Mutating a nanobody against a Methylocystaceae gene transfer agent family protein

The surface covered by the starting nanobody comprised the end of one target helix, the loop following it, the face of a second helix and part of the C-terminal tail. The target was a gene transfer agent family protein from Methylocystaceae, or possibly one domain of it. All structures and binding outcomes here were computed, and none was measured in an assay.

Target sequence: MPQTCIHADLAGRRRKFELRLGEIGELERLCNAGIGAIYMRLVSMQWRNDDIRETIRLGLMGGGASEPDATMVVMRYIDPEPKGRHLALAASILSACIEGAPEGNAEGEGPKSDASETSPPSTKSAAPSA

Starting nanobody sequence: QVQLQESGGGLVQAGGSLRLSCAASGRTDGIYSVGWFRQAPGTEREFVAAILWSTEETYYADSVKGRFTISIDKAKNTVYLQMNSLKPEDTAVYYCAALASDRSGLFPFYWGQGTQVTVSS

Backbone model:
């Protein structure tokens, strides 16, 4: 059965991410776009910084983190890094919300090979639609 | 799981043209999009163009609009970048990248090895 949450490693901890109705509304407001459009920007490599940052922050909140804790996680572990490094996580959170997560969305207790050897480029990949 | 191989780079005079190819192999059924990025010495990698696998919708950086065209041949699992009206500032290593889902529902990026494009003035 599809789920609307995922579990994934972020900064060495396995965390729950979910966008519930309230998080969806706030994400759309912050990114000035519907979640379908935000998702399309992510998967077409046209992300804006807030498409990644706010999806992860609000995903943490929907997964049970308090707003101050989610903000601290993003400030400590997302904001100092090129946002393209977190594209996969952001796309996964939105995909679960929009399409449902496939079976095994929580497999792997440790981090998958998302270490720097497969990282996206350090360029922040400007939104080319601009 | 997805392997990408670029080809078609080389040396060309300003105003000239080149066509880059990015051949995808492995588990290609999960690819959502393929893009081209480039990196000149001493700079960060920058986005060039992208194409959605299923709808073939295209996206371009402002610096290349009207000069570059991205396209796909799904039967060959190959994405092309046609580069026309080349300028010396287009000189860079060009990388293709694929955003693809895996069995766990995550969307890793897969990168090719890069191909050098050099535009002489």
């Amino acid at each position: 059965m599809p789920q609307t949450c995922i579990h994934a490693d972020l900064a060495g901890r396995r965390r729950k991410f979910e966008l519930r109705l309230g998080e969806i509304g706030e994400l759309e407001r912050l990114c000035n776009a519907g979640i379908g459009a935000i998702y399309m920007r992510l998967v077409s490599m046209q992300w804006r910084n807030d498409d990644i940052r706010e999806t992860i922050r609000l995903g943490l909140m929907g997964g049970g983190a308090s707003e101050p804790d989610a903000t601290m996680v993003v400030m400590r572990y997302i904001d100092p890094e090129p946002k393209g490094r977190h594209l996969a996580l952001a796309a996964s959170i939105l995909s679960a919300c929009i399409e449902g997560a496939p079976e095994g969305n929580a497999e792997g207790e440790g981090p998958k090979s998302d270490a720097s050897e497969t990282s996206p480029p350090s360029t922040k990949s400007a939104a080319p639609s601009a | 799981q997805v392997q990408l191989q670029e080809s078609g780079g080389g040396l060309v005079q300003a105003g000239g043209s080149l066509r880059l190819s990015c051949a995808a192999s492995g588990r290609t059924d999960g690819i959502y999009s393929v893009g081209w990025f480039r990196q000149a010495p001493g700079t960060e990698r920058e986005f060039v163009a992208a194409i959605l696998w299923s709808t073939e919708e295209t996206y371009y950086a402002d610096s290349v609009k009207g000069r570059f065209t991205i396209s796909i041949d799904k039967a060959k699992n190959t994405v092309y970048l046609q580069m026309n009206s080349l300028k010396p500032e287009d000189t860079a290593v060009y990388y293709c990248a694929a955003l693809a889902s895996d069995r766990s529902g995550l969307f890793p990026f897969y990168w090719g090895q890069g191909t050098q494009v050099t535009v002489s003035s």

Residues are numbered sequentially along each chain, not by an antibody scheme. Each mutant was made from the current lead, initially the starting nanobody, and compared with it.

1. The CDR1 mutation G35E lowered predicted affinity and was not kept. The glycine had just grazed target M45, and with glutamate the complex could not be modelled reliably. A longer, charged side chain probably found little room beside this nonpolar methionine.

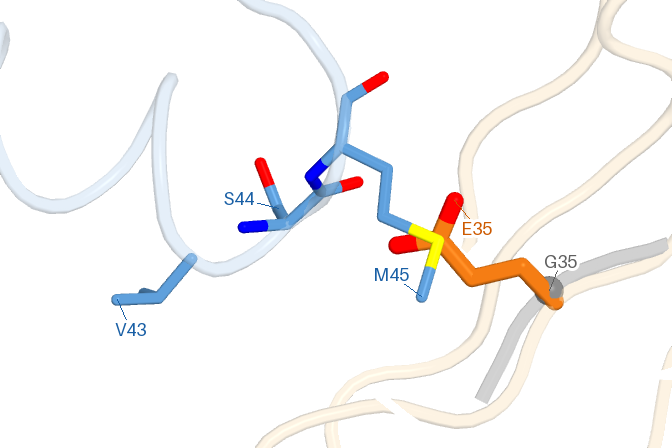
G35E laid onto the earlier pose near target V43, S44 and M45, with the old side chain gray, the new one orange and target residues blue. These views use one predicted model apiece and draw its polar contacts as dashes; the text counts only contacts that most of the models share.

2. With S104E in CDR3, predicted affinity rose, and this mutant became the current lead. The serine had lightly touched target P102 and N105, and glutamate added only a light touch on P111. The pose shifted, however, bringing binder F47, Y110 and W111 against target M45, T118 and T123, respectively. The benefit may have come from this wider packing.

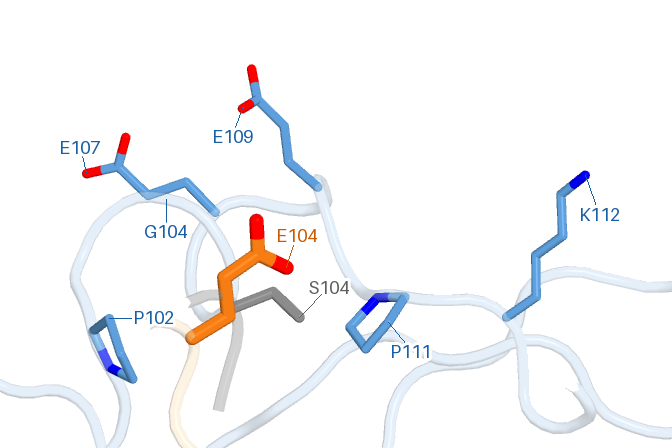
S104E with target P102, P111, K112 and nearby residues.

3. The CDR1 mutant G35M was predicted to bind much more weakly. Glycine's faint contact with target M45 gave way to a complex with no dependable pose. Since both a nonpolar and a charged replacement were disfavored, size was the likelier problem at this position.

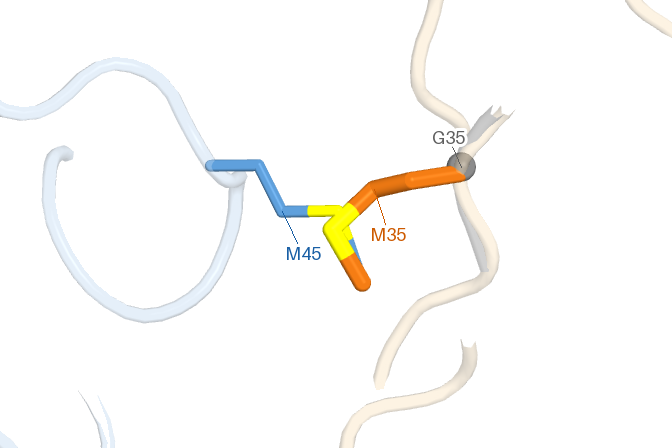
G35M laid onto the earlier pose beside target M45.

4. Predicted affinity fell sharply with A98F in CDR3. The alanine had also sat at the edge of target M45, and the mutant could not be placed with confidence. Phenylalanine could suit a methionine chemically, but its ring presumably needed more space than was available.

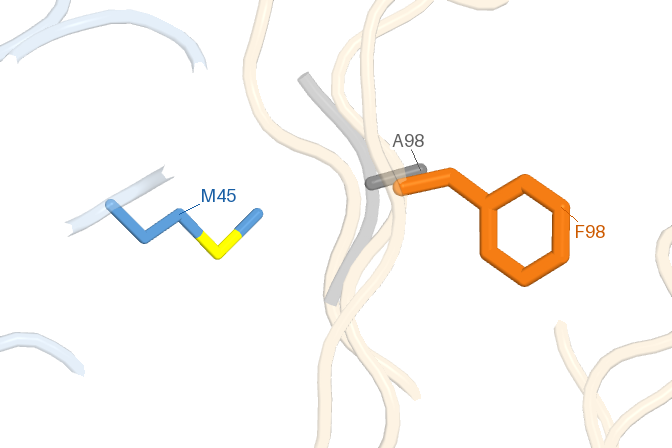
A98F laid onto the earlier pose beside target M45.

5. The calculation favored F109L in CDR3, which joined S104E in the current lead. Phenylalanine had packed against target M45 and L87, with a backbone hydrogen bond to T118, whereas leucine only brushed M45, A88 and T118. Binder E104 and L106 gained contacts with target K112 and I6, respectively, while binder W111 lost target T123. The smaller nonpolar residue may have let the rest of CDR3 settle better.

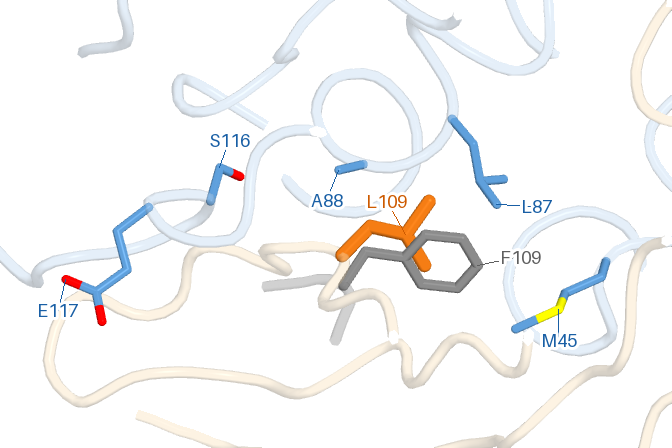
F109L with target M45, L87, A88, S116 and E117.

6. G105L, also in CDR3, was strongly disfavored by the calculation. Glycine had lain near target S92 and P102, and leucine kept only a slight contact with S92. In the shifted pose, binder F107 gained target Y39 and V43 and binder L109 gained L87, but the new K112 and I6 contacts disappeared. The loop may have depended on glycine's small size or backbone freedom.

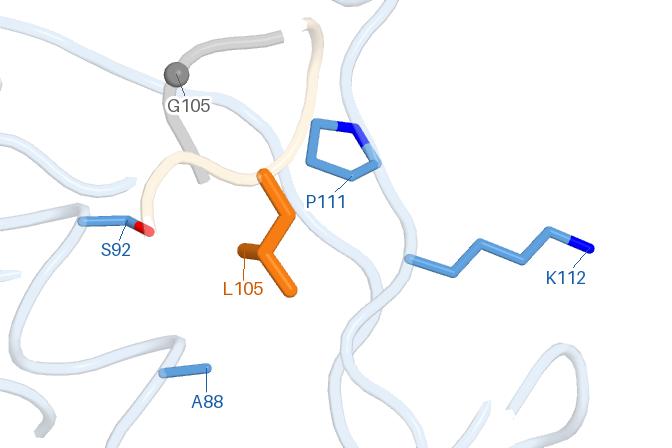
G105L with target A88, S92, P111 and K112, the old binder laid onto the new pose.

7. The CDR2 mutation Y59E caused a large drop in predicted affinity. Tyrosine had rested against target S44 and Q46, while the glutamate mutant had no reliable pose. A broad ring probably covered these uncharged polar residues better than a flexible, charged side chain could.

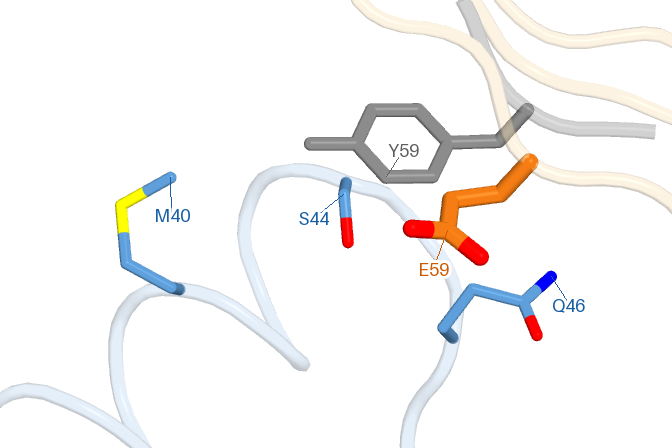
Y59E with target M40, S44 and Q46.

8. For D102W in CDR3, the calculation predicted far weaker binding. Aspartate had grazed target A115, and tryptophan found no stable partner. The pose moved, and binder G105 gained a backbone hydrogen bond to target S92, among other new contacts. However, binder L106 lost target I6 and S92, and binder E104 exchanged K112 for P102. The bulky ring seemed to disturb the loop without adding packing of its own.

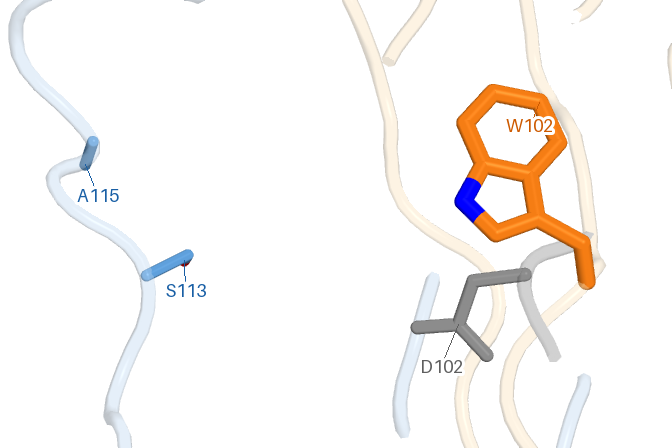
D102W with target S113 and A115.

9. Predicted affinity dropped steeply with L109H in CDR3. Leucine had lightly contacted target M45, A88 and T118, and histidine left the pose uncertain. Both phenylalanine and leucine had been accommodated, suggesting that histidine's polarity was what suited this largely nonpolar patch poorly.

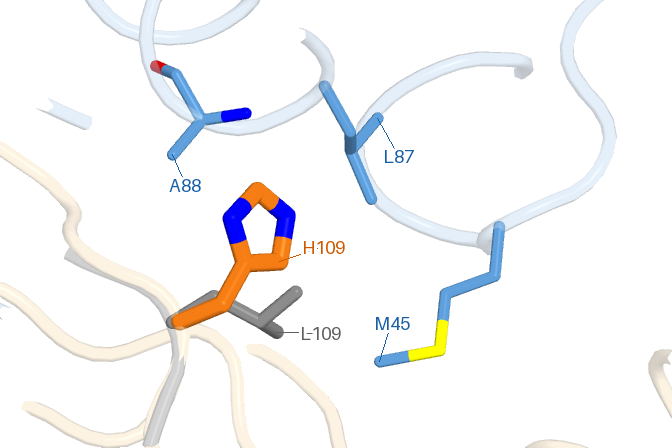
L109H laid onto the earlier pose near target M45, L87 and A88.

10. The CDR2 mutant L52I was predicted to bind more weakly. Both isomers lay against target S44, but the pose shifted and binder E104 lost target K112. Isoleucine branches closer to the backbone and may have altered the fit, although the local contacts did not explain the decline.

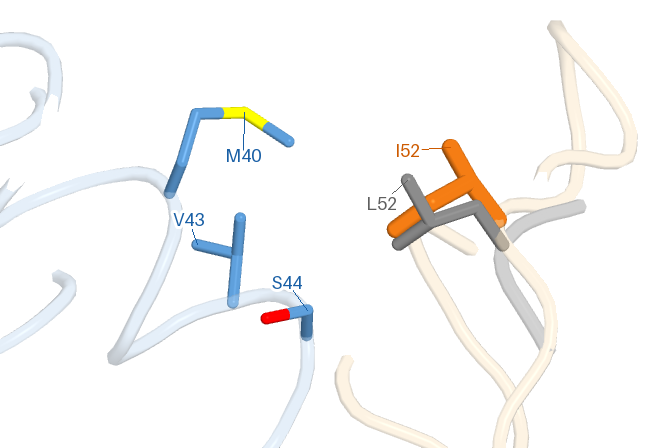
L52I with target M40, V43 and S44.

11. S33A in CDR1 brought a large fall in predicted affinity. Serine had formed a hydrogen bond to the backbone of target V43, and the alanine mutant could not be positioned reliably. Because the mutation removed only a hydroxyl group, that bond was probably an important anchor.

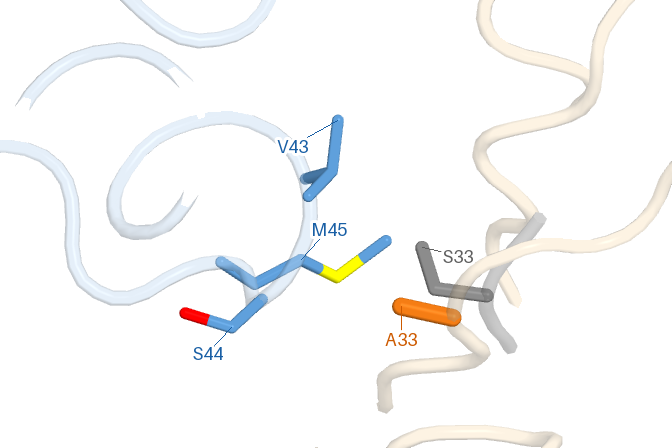
S33A with target V43, S44 and M45.

12. The calculation heavily disfavored S33E, which likewise gave no trustworthy pose. Glutamate is longer than serine and, when charged, cannot donate a hydrogen bond to a backbone carbonyl. Together, the two mutants suggested that the contact with target V43 required a short donor.

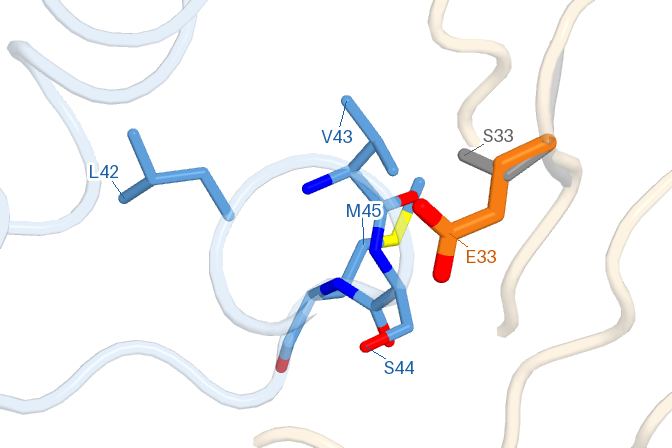
S33E laid onto the earlier pose near target L42, V43, S44 and M45.

13. The CDR3 mutant P108A was predicted to bind much more tightly and became the current lead. Proline had contacted target A115, whereas alanine met K124 in a shifted pose. Binder E104 left target K112 and formed a salt bridge with R14, binder L106 gained target P102, and binder F107 exchanged target S95 for Y39. Removing proline's backbone constraint plausibly allowed this rearrangement.

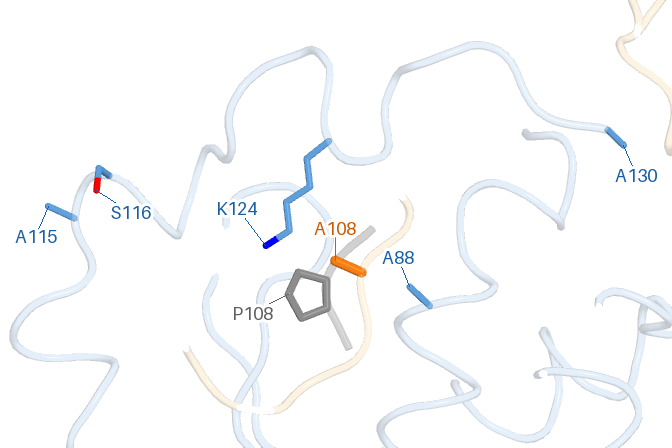
P108A with target A88, A115, S116, K124 and A130.

14. Y32L in CDR1 left predicted affinity essentially unchanged, so tyrosine was retained. Tyrosine had no persistent target contact in the current lead, while leucine reached target V43. Binder S33 and L52 also gained packing against V43, but binder F107 lost it and gained target S92. These exchanges apparently balanced out.

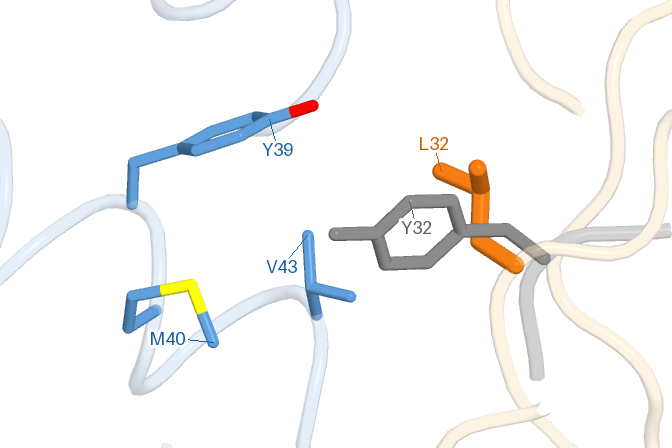
Y32L with target Y39, M40 and V43.

15. With L99A in CDR3, predicted affinity fell markedly. Leucine had nestled against target V43 and A88, while alanine only skimmed V43 and M45. The pose moved, and the salt bridge from binder E104 to target R14 was lost. Leucine probably filled a nonpolar space between the helices and helped hold CDR3 in place.

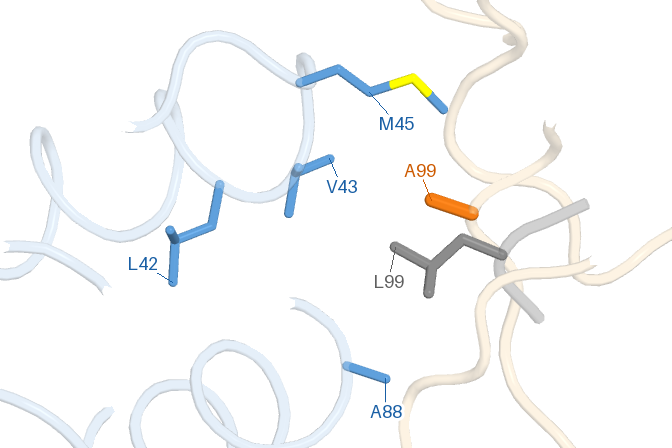
L99A with target L42, V43, M45 and A88.

The best design was mutant 13, carrying S104E, P108A and F109L. Its interface was modelled with confidence, and it was predicted to bind much more tightly than the starting nanobody.

Final nanobody sequence: QVQLQESGGGLVQAGGSLRLSCAASGRTDGIYSVGWFRQAPGTEREFVAAILWSTEETYYADSVKGRFTISIDKAKNTVYLQMNSLKPEDTAVYYCAALASDREGLFALYWGQGTQVTVSS

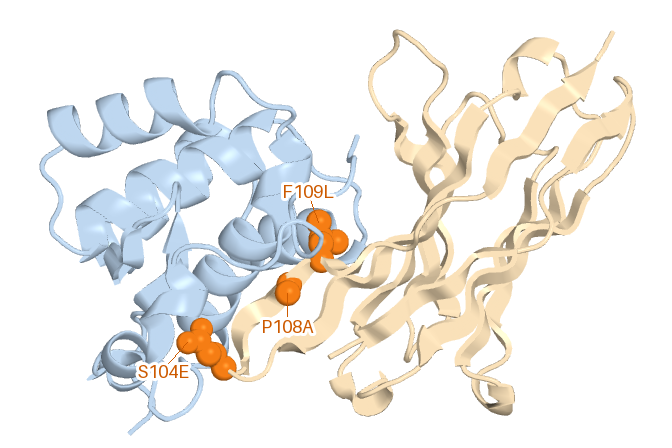
The final complex, with the target pale blue, the binder pale orange and side chains that differ from the start as orange spheres.

The predictions favored a binder that enclosed target V43 through Q46. Binder S33 supplied a short hydrogen-bond donor to the V43 backbone, L52 and the aromatic Y59 covered S44, and F37, F47 and A50 surrounded M45. Nonpolar CDR3 side chains covered the helices, with binder L99 against target V43 and A88, F107 against Y39, V43, A88 and A91, and L109 against L87. Binder L106 reached target I6, S92 and P102. Acidic binder residues E104 and D102 paired with target R14 and K124, respectively, in a CDR3 that fared better with alanine than proline at 108.

The calculations argued against added bulk at binder positions 35 and 98 beside target M45, leucine at 105, tryptophan at 102 and histidine at 109. They also disfavored losing the serine at 33, the ring at 59 or the leucines at 52 and 99.